# Fitting a nanobody to a Fido domain protein

A protein surface that mixes hydrophobic side chains with charges of both signs poses a double problem: a binder must cover the greasy parts while leaving nearby charges with water or a suitable partner. The target here, a Fido domain-containing protein from Nitrosotenuis, offered such a site, built mostly from helices. Every structure and binding outcome below comes from computation rather than experiment.

Target sequence: MQEIRYIDRQRIIDINKKIIRLWNARHTDRLESVNVGTDRIDGVLQIVVSAGNDLPFENMIIEKAAYLVGGLAWAQAFSGGNKRTAVLSCSLFLSQNGHRLNIPDDENPQLRQLLYDIQEERSEINRQIIEKIILYITKHISVV

Starting nanobody: EVQLVESGGGLVQAGGSLRLSCVASGIDVSITIIAWYRQPPGNERDWVATIYFGATDYADSVKGRFTVSRDNAKNTLYLQMNSLEPEDTATYYCWDRAYRIWGQGTLVTVSS

Predicted structure:
Amino acid sequence: MQEIRYIDRQRIIDINKKIIRLWNARHTDRLESVNVGTDRIDGVLQIVVSAGNDLPFENMIIEKAAYLVGGLAWAQAFSGGNKRTAVLSCSLFLSQNGHRLNIPDDENPQLRQLLYDIQEERSEINRQIIEKIILYITKHISVV
Amino acid sequence: EVQLVESGGGLVQAGGSLRLSCVASGIDVSITIIAWYRQPPGNERDWVATIYFGATDYADSVKGRFTVSRDNAKNTLYLQMNSLEPEDTATYYCWDRAYRIWGQGTLVTVSS
């Protein structure tokens, strides 16, 4: 039986730091600082650990990936780069669990719109949007 | 044993409708990622539609004409195909992601 390889808080923070560094290299007149709501990240990771545990293994991986990307976008733990951090973290999680997320060269508008939509309800993570993110991931992954 | 069995294919004239069924055994369709694919003669299998809980997604070529649904009590997936065109001619398969299992297929022929 395969074990799930989770992504930890520090890995997510390191991803965001890289994104902010790249932003600052291109926008020297409007620098962003790295500012981290670690409690929000930890809350998302707890949700990911709990997600999909009653499902077949591959579906469980996809449920967890959707909550990771959707949850990080929703929580907005960083001052900037939240959606991009969420996507790269999801890609890393899938990679660690035998899947490759195949996003075209640029941000996919479909996924970006879903991440905007999930941010609209601030009181909780919208399950219907998570289900749409699951279908998006399903359409764009391959097994490695 | 896990099994998917498609039915409902046949010959239909352009503009007509068909409903395909996919009866599952050993899989609970209410909690799985399950899809319709089709294989036109002499070509590779193409994705058609996917359903998961309340969410559905469709290939651009069938949006607005095809509707995927399921009946959890019968453990059955449906594909309602309306406004059929000759290019919809194919063998239609259902596929379960978790078990990576295909059905045997059901042939749909759309005559002009």

Residues are numbered sequentially along each chain, not by an antibody scheme. In the starting model, the binder's CDR1 lay against target L55, N59, I62 and T138. CDR2 met E63, E131, I134, L135 and K139, while CDR3 reached P56, E58, I62, T138 and V143. Each candidate swapped binder residues in the running best, initially this design, and was compared with it.

## 1. F53G+R97N+R100N

Predicted binding was essentially unchanged. In CDR2, F53 had only grazed target E63, R127 and E131, so glycine gave up little. In CDR3, N97 traded arginine's packing on target I62 for a hydrogen bond to N59, while still touching T138. N100 lost the salt bridge to target E58 and the contact with V143, and binder W95 gained packing on T138. Gains and losses may have cancelled, and the starting design stayed.

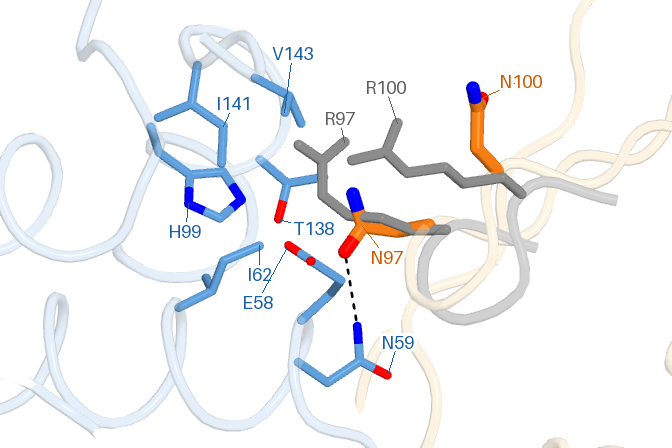
R97N and R100N near target E58, N59, I62 and T138, with old side chains in gray, new ones in orange and target residues in blue. Each close-up shows one of several predicted models, with close polar atoms joined by dashes; the text follows the consensus of the predictions, so the two can differ.

## 2. I33L+R97I

This pair was computed to be strongly unfavorable and was dropped. I33 in CDR1 had packed on target N59, I62 and T138, whereas leucine touched I62 and I134. I97 kept only I62. Both positions thus lost T138, suggesting that shape and reach mattered as well as hydrophobicity.

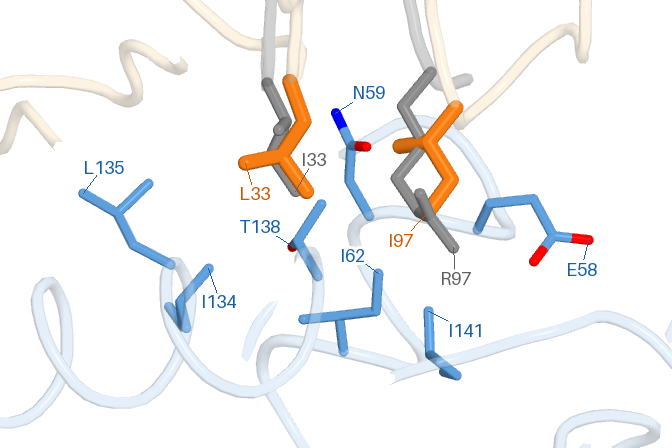
I33L and R97I beside target N59, I62, I134 and T138.

## 3. Y52W+F53A

Predicted affinity was far lower, and these CDR2 swaps were discarded. Y52 had hydrogen-bonded to target E63 and packed on E63 and I134. Tryptophan is bulkier and lacks that hydroxyl, but the candidate had no reliable binding pose from which to confirm a cause.

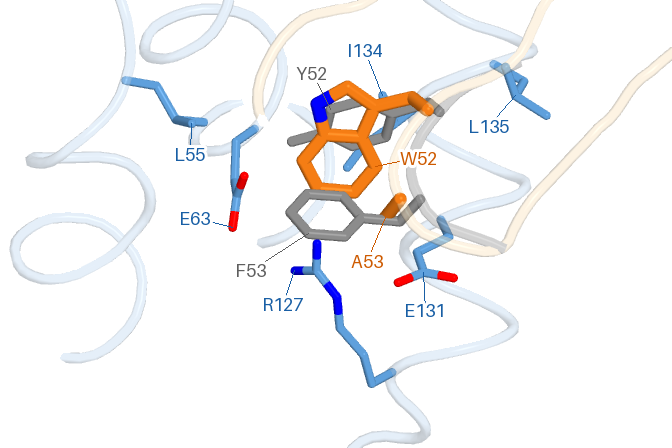
Y52W and F53A with target E63, R127, E131 and I134.

## 4. G54Y+R97Y+R100M

These swaps were predicted to weaken binding sharply and were not kept. They put a large ring on CDR2's G54, whose backbone had bonded to target E131, and removed both CDR3 arginines, including the partner of target E58. The model could not place the candidate with confidence, leaving the cause open.

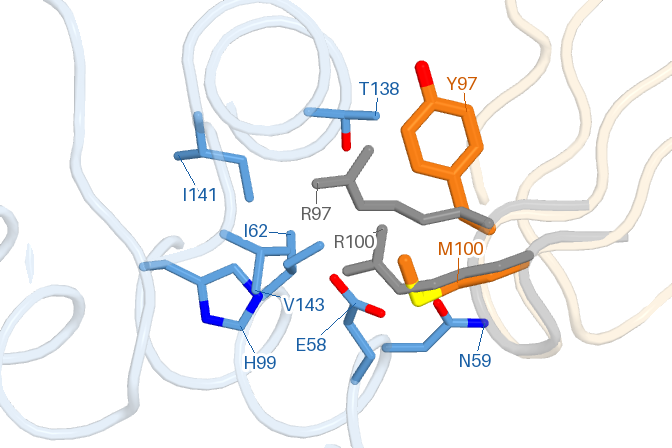
R97Y and R100M, laid onto the earlier design's pose, near target E58, I62, T138 and V143.

## 5. I31R

Predicted affinity stayed about level. Arginine in CDR1 preserved isoleucine's packing on target L55 and added a salt bridge to target D54. Exposed ion pairs often barely repay the cost of shedding water, which may explain the flat result. The running best did not change.

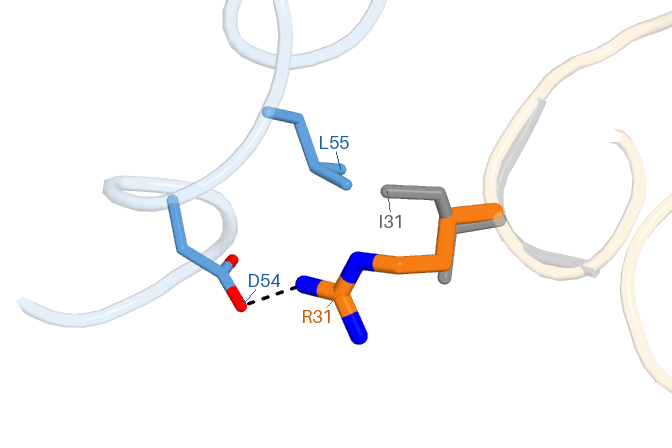
I31R next to target D54 and L55.

## 6. R97N

On its own, this swap greatly reduced predicted binding and was set aside. Arginine's long chain had rested on target I62 and T138, and with asparagine no dependable pose emerged. Candidate 1 had tolerated the same swap, so its effect apparently depended on other binder residues.

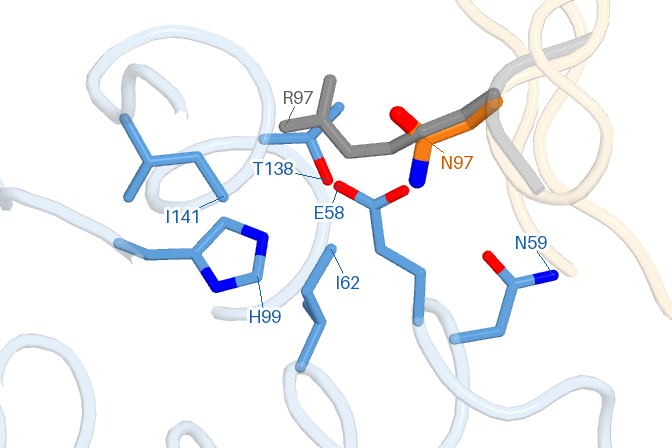
R97N, laid onto the earlier design's pose, near target N59, I62 and T138.

## 7. R97P

Proline was computed to be highly unfavorable and was rejected. It restricts the backbone and removes an amide hydrogen, which could have distorted CDR3. The docking was too uncertain to test that idea.

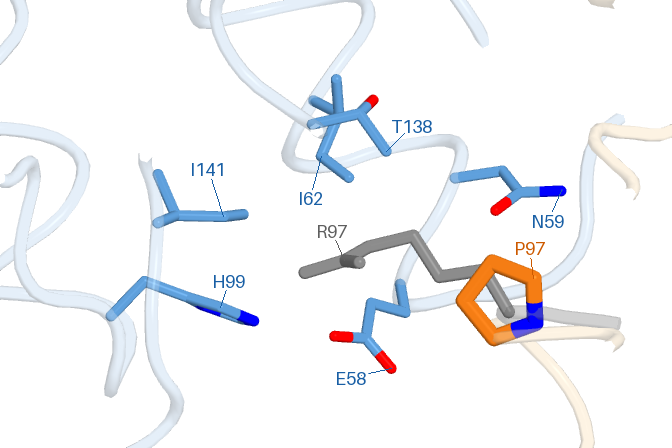
R97P, laid onto the earlier design's pose, beside target I62 and T138.

## 8. I31R+F53G

Predicted binding improved, and this candidate became the running best. R31 again paired with target D54 and packed on L55, while G53 only brushed E131. Binder I33 lost its contact with target N59, and R100 its contact with V143. Since I31R alone had been neutral, F53G probably contributed, by itself or with the arginine. Removing a poorly engaged ring may have let CDR2 settle, though the contacts did not show this.

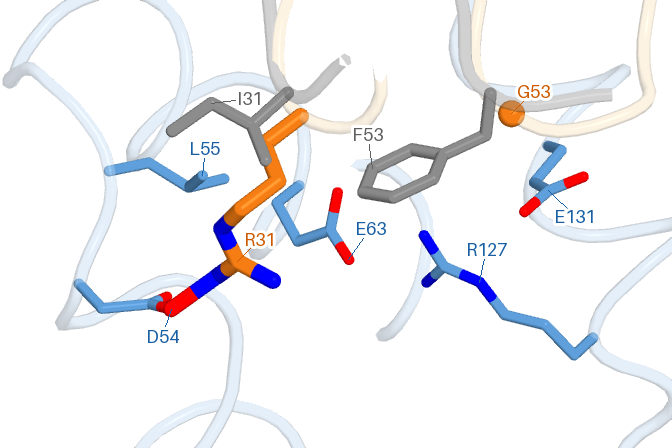
I31R and F53G with target D54, L55, E63, R127 and E131.

## 9. T50D+D57Y+R100N

This combination was predicted to weaken binding severely and was abandoned. It put a charge where CDR2's T50 had packed on hydrophobic target L135. It also removed two salt bridges, from binder D57 to target K139 and from binder R100 to target E58. Any of these could have hurt, and no trustworthy pose was found.

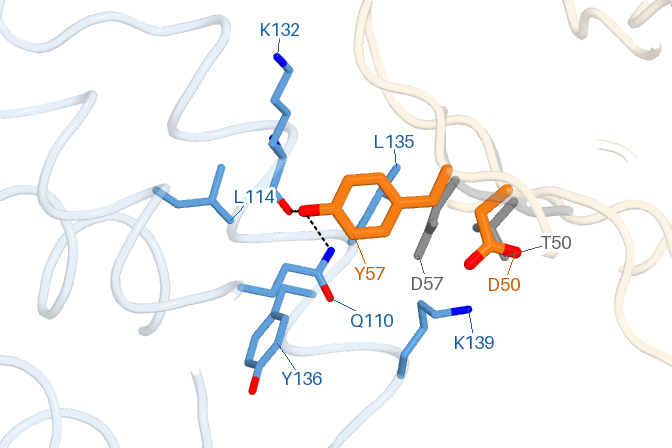
D57Y and T50D near target K132, L135, Y136 and K139.

## 10. R97N

With R31 and G53 in place, this swap gave higher predicted affinity and was carried forward. N97 gave up packing on target I62 and T138 for a hydrogen bond to N59. The backbone of binder A98 also bonded to N59, and binder I33 gained packing on N59 and T138.

The small amide seemed to let the loops gather around target N59. Both candidates that tolerated it also carried G53, a hint that the two positions were coupled.

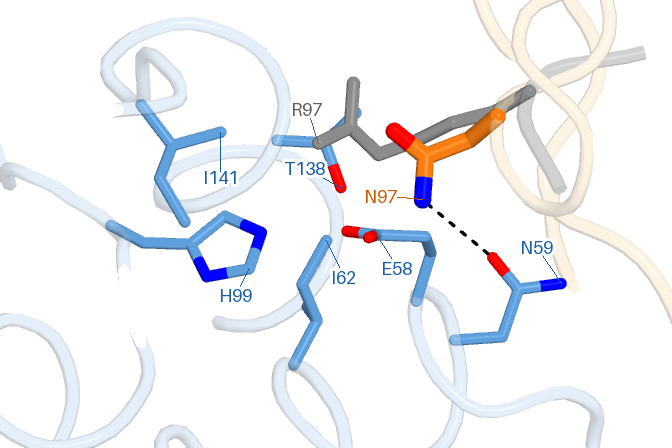
R97N among target E58, N59, I62 and T138.

## 11. T32A+Y52F+G54S

The trio was computed to be favorable and became the running best. S54 kept the backbone hydrogen bond to target E131 and added another through its hydroxyl. F52 lost tyrosine's bond to target E63 but packed on E131 and L135 as well as I134.

In CDR1, A32 gave up threonine's bond to target N59. Binder A98 lost its bond there too, and I33 lost target I62 and T138. The closer fit of CDR2 plausibly outweighed these losses, but no single swap could be credited.

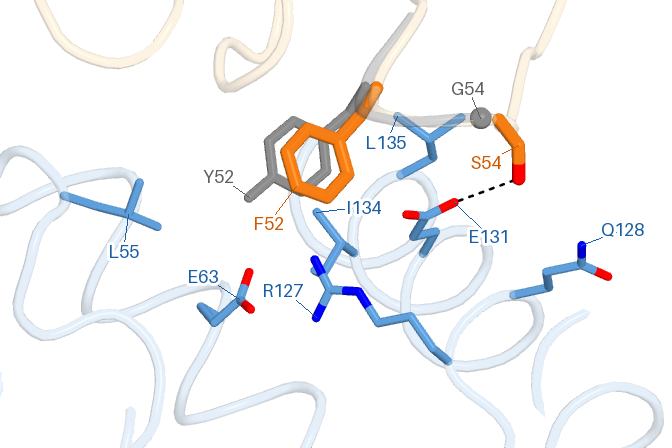
Y52F and G54S with target E63, E131, I134 and L135.

## 12. A32S+F52Y

Adding two hydroxyls left predicted binding about the same, so the running best stood. S32, like alanine, hardly reached target N59. Y52 hydrogen-bonded to target E63 and R127 but lost packing on L135, apparently an even exchange.

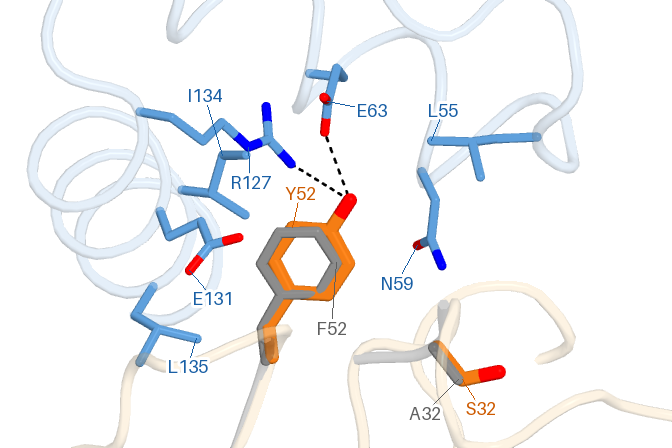
F52Y and A32S near target N59, E63, R127 and L135.

## 13. S54D+Y99L

Predicted affinity was lower, and neither swap was kept. Aspartate at binder position 54 retained the backbone bond to target E131 but replaced serine's hydrogen bond with a negative charge beside that glutamate. In CDR3, leucine lost the packing of Y99 on target P56. Repulsion, lost packing or both could account for the decline.

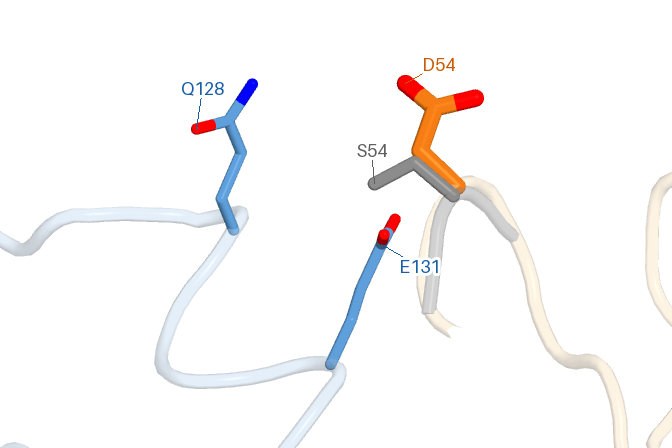
S54D beside target Q128 and E131.

## 14. A55K+R100N

Predicted binding was much reduced, and the pair was discarded. A55 in CDR2 had fitted against target E131, K132 and L135. Lysine gained a hydrogen bond to target Q128, as did binder S54, but left L135 and brought its charge close to K132. N100 again lost the salt bridge to target E58. Candidate 1 had absorbed that loss, which casts some suspicion on the lysine, although the background differed.

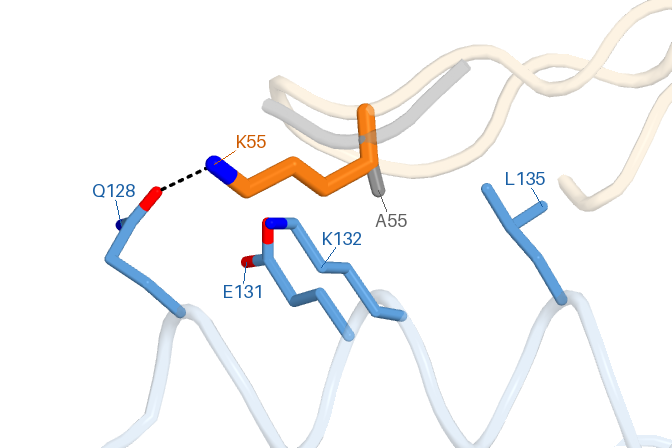
A55K among target Q128, E131, K132 and L135.

## 15. R31I+F52Y+S54G

These reversions were predicted to weaken binding greatly and were not adopted. I31 packed on target L55 but could not pair with D54, and G54 kept only the backbone bond to target E131. Y52 behaved as in candidate 12, where it had been tolerated. That pointed toward the loss of R31, S54 or both, which a few new packing contacts elsewhere did not offset.

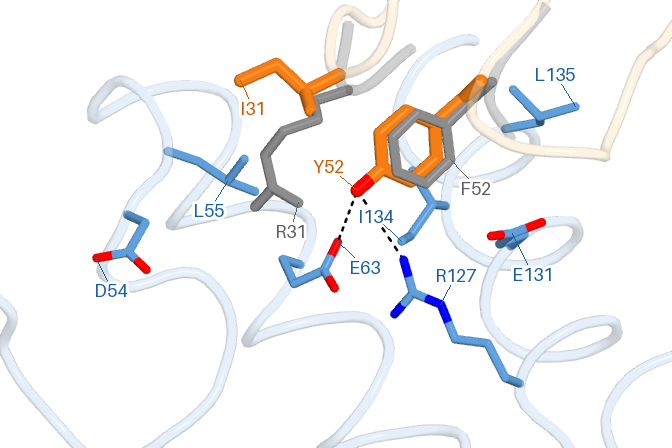
F52Y and R31I with target D54, L55, E63, R127 and I134.

## What this target wants

Candidate 11 was the best design overall, carrying I31R, T32A, Y52F, F53G, G54S and R97N. Its modelled interface was confident, and its predicted affinity was far higher than the starting design's.

Final nanobody: EVQLVESGGGLVQAGGSLRLSCVASGIDVSRAIIAWYRQPPGNERDWVATIFGSATDYADSVKGRFTVSRDNAKNTLYLQMNSLEPEDTATYYCWDNAYRIWGQGTLVTVSS

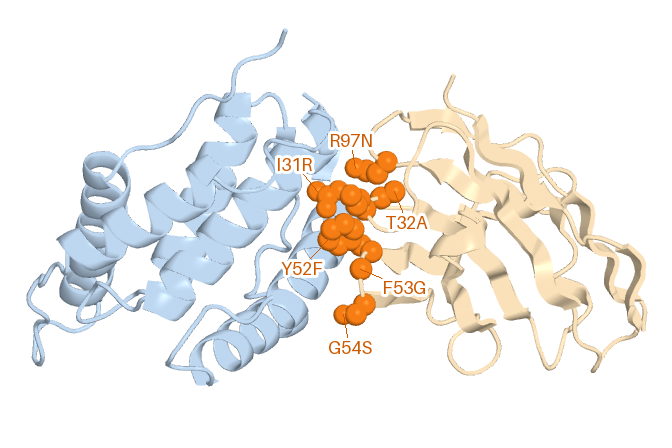
The whole final complex, with the target in pale blue, the binder in pale orange and side chains that differ from the start as orange spheres.

The predictions favored hydrophobic cover for target I134 and L135, supplied by binder I33, T50, A55 and an aromatic ring at 52, either phenylalanine or tyrosine. Binder A98 and Y99 covered target P56, and framework W47 rested on K139.

Around this packing, they favored complementary charges: binder R31 for target D54, binder D57 for target K139 and binder R100 for target E58. Small, neutral hydrogen-bonding side chains suited two other spots, with S54 meeting target E131 and N97 meeting target N59, the latter only in designs with G53. Position 32 needed no hydroxyl.

The predictions disfavored proline at 97, as well as candidates that put like charges beside target E131 or K132, aspartate at 50, tryptophan at 52 or tyrosine at 54. Most of these swaps came in groups, so the individual warnings are tentative, and a swap's predicted value could reverse once other positions had changed.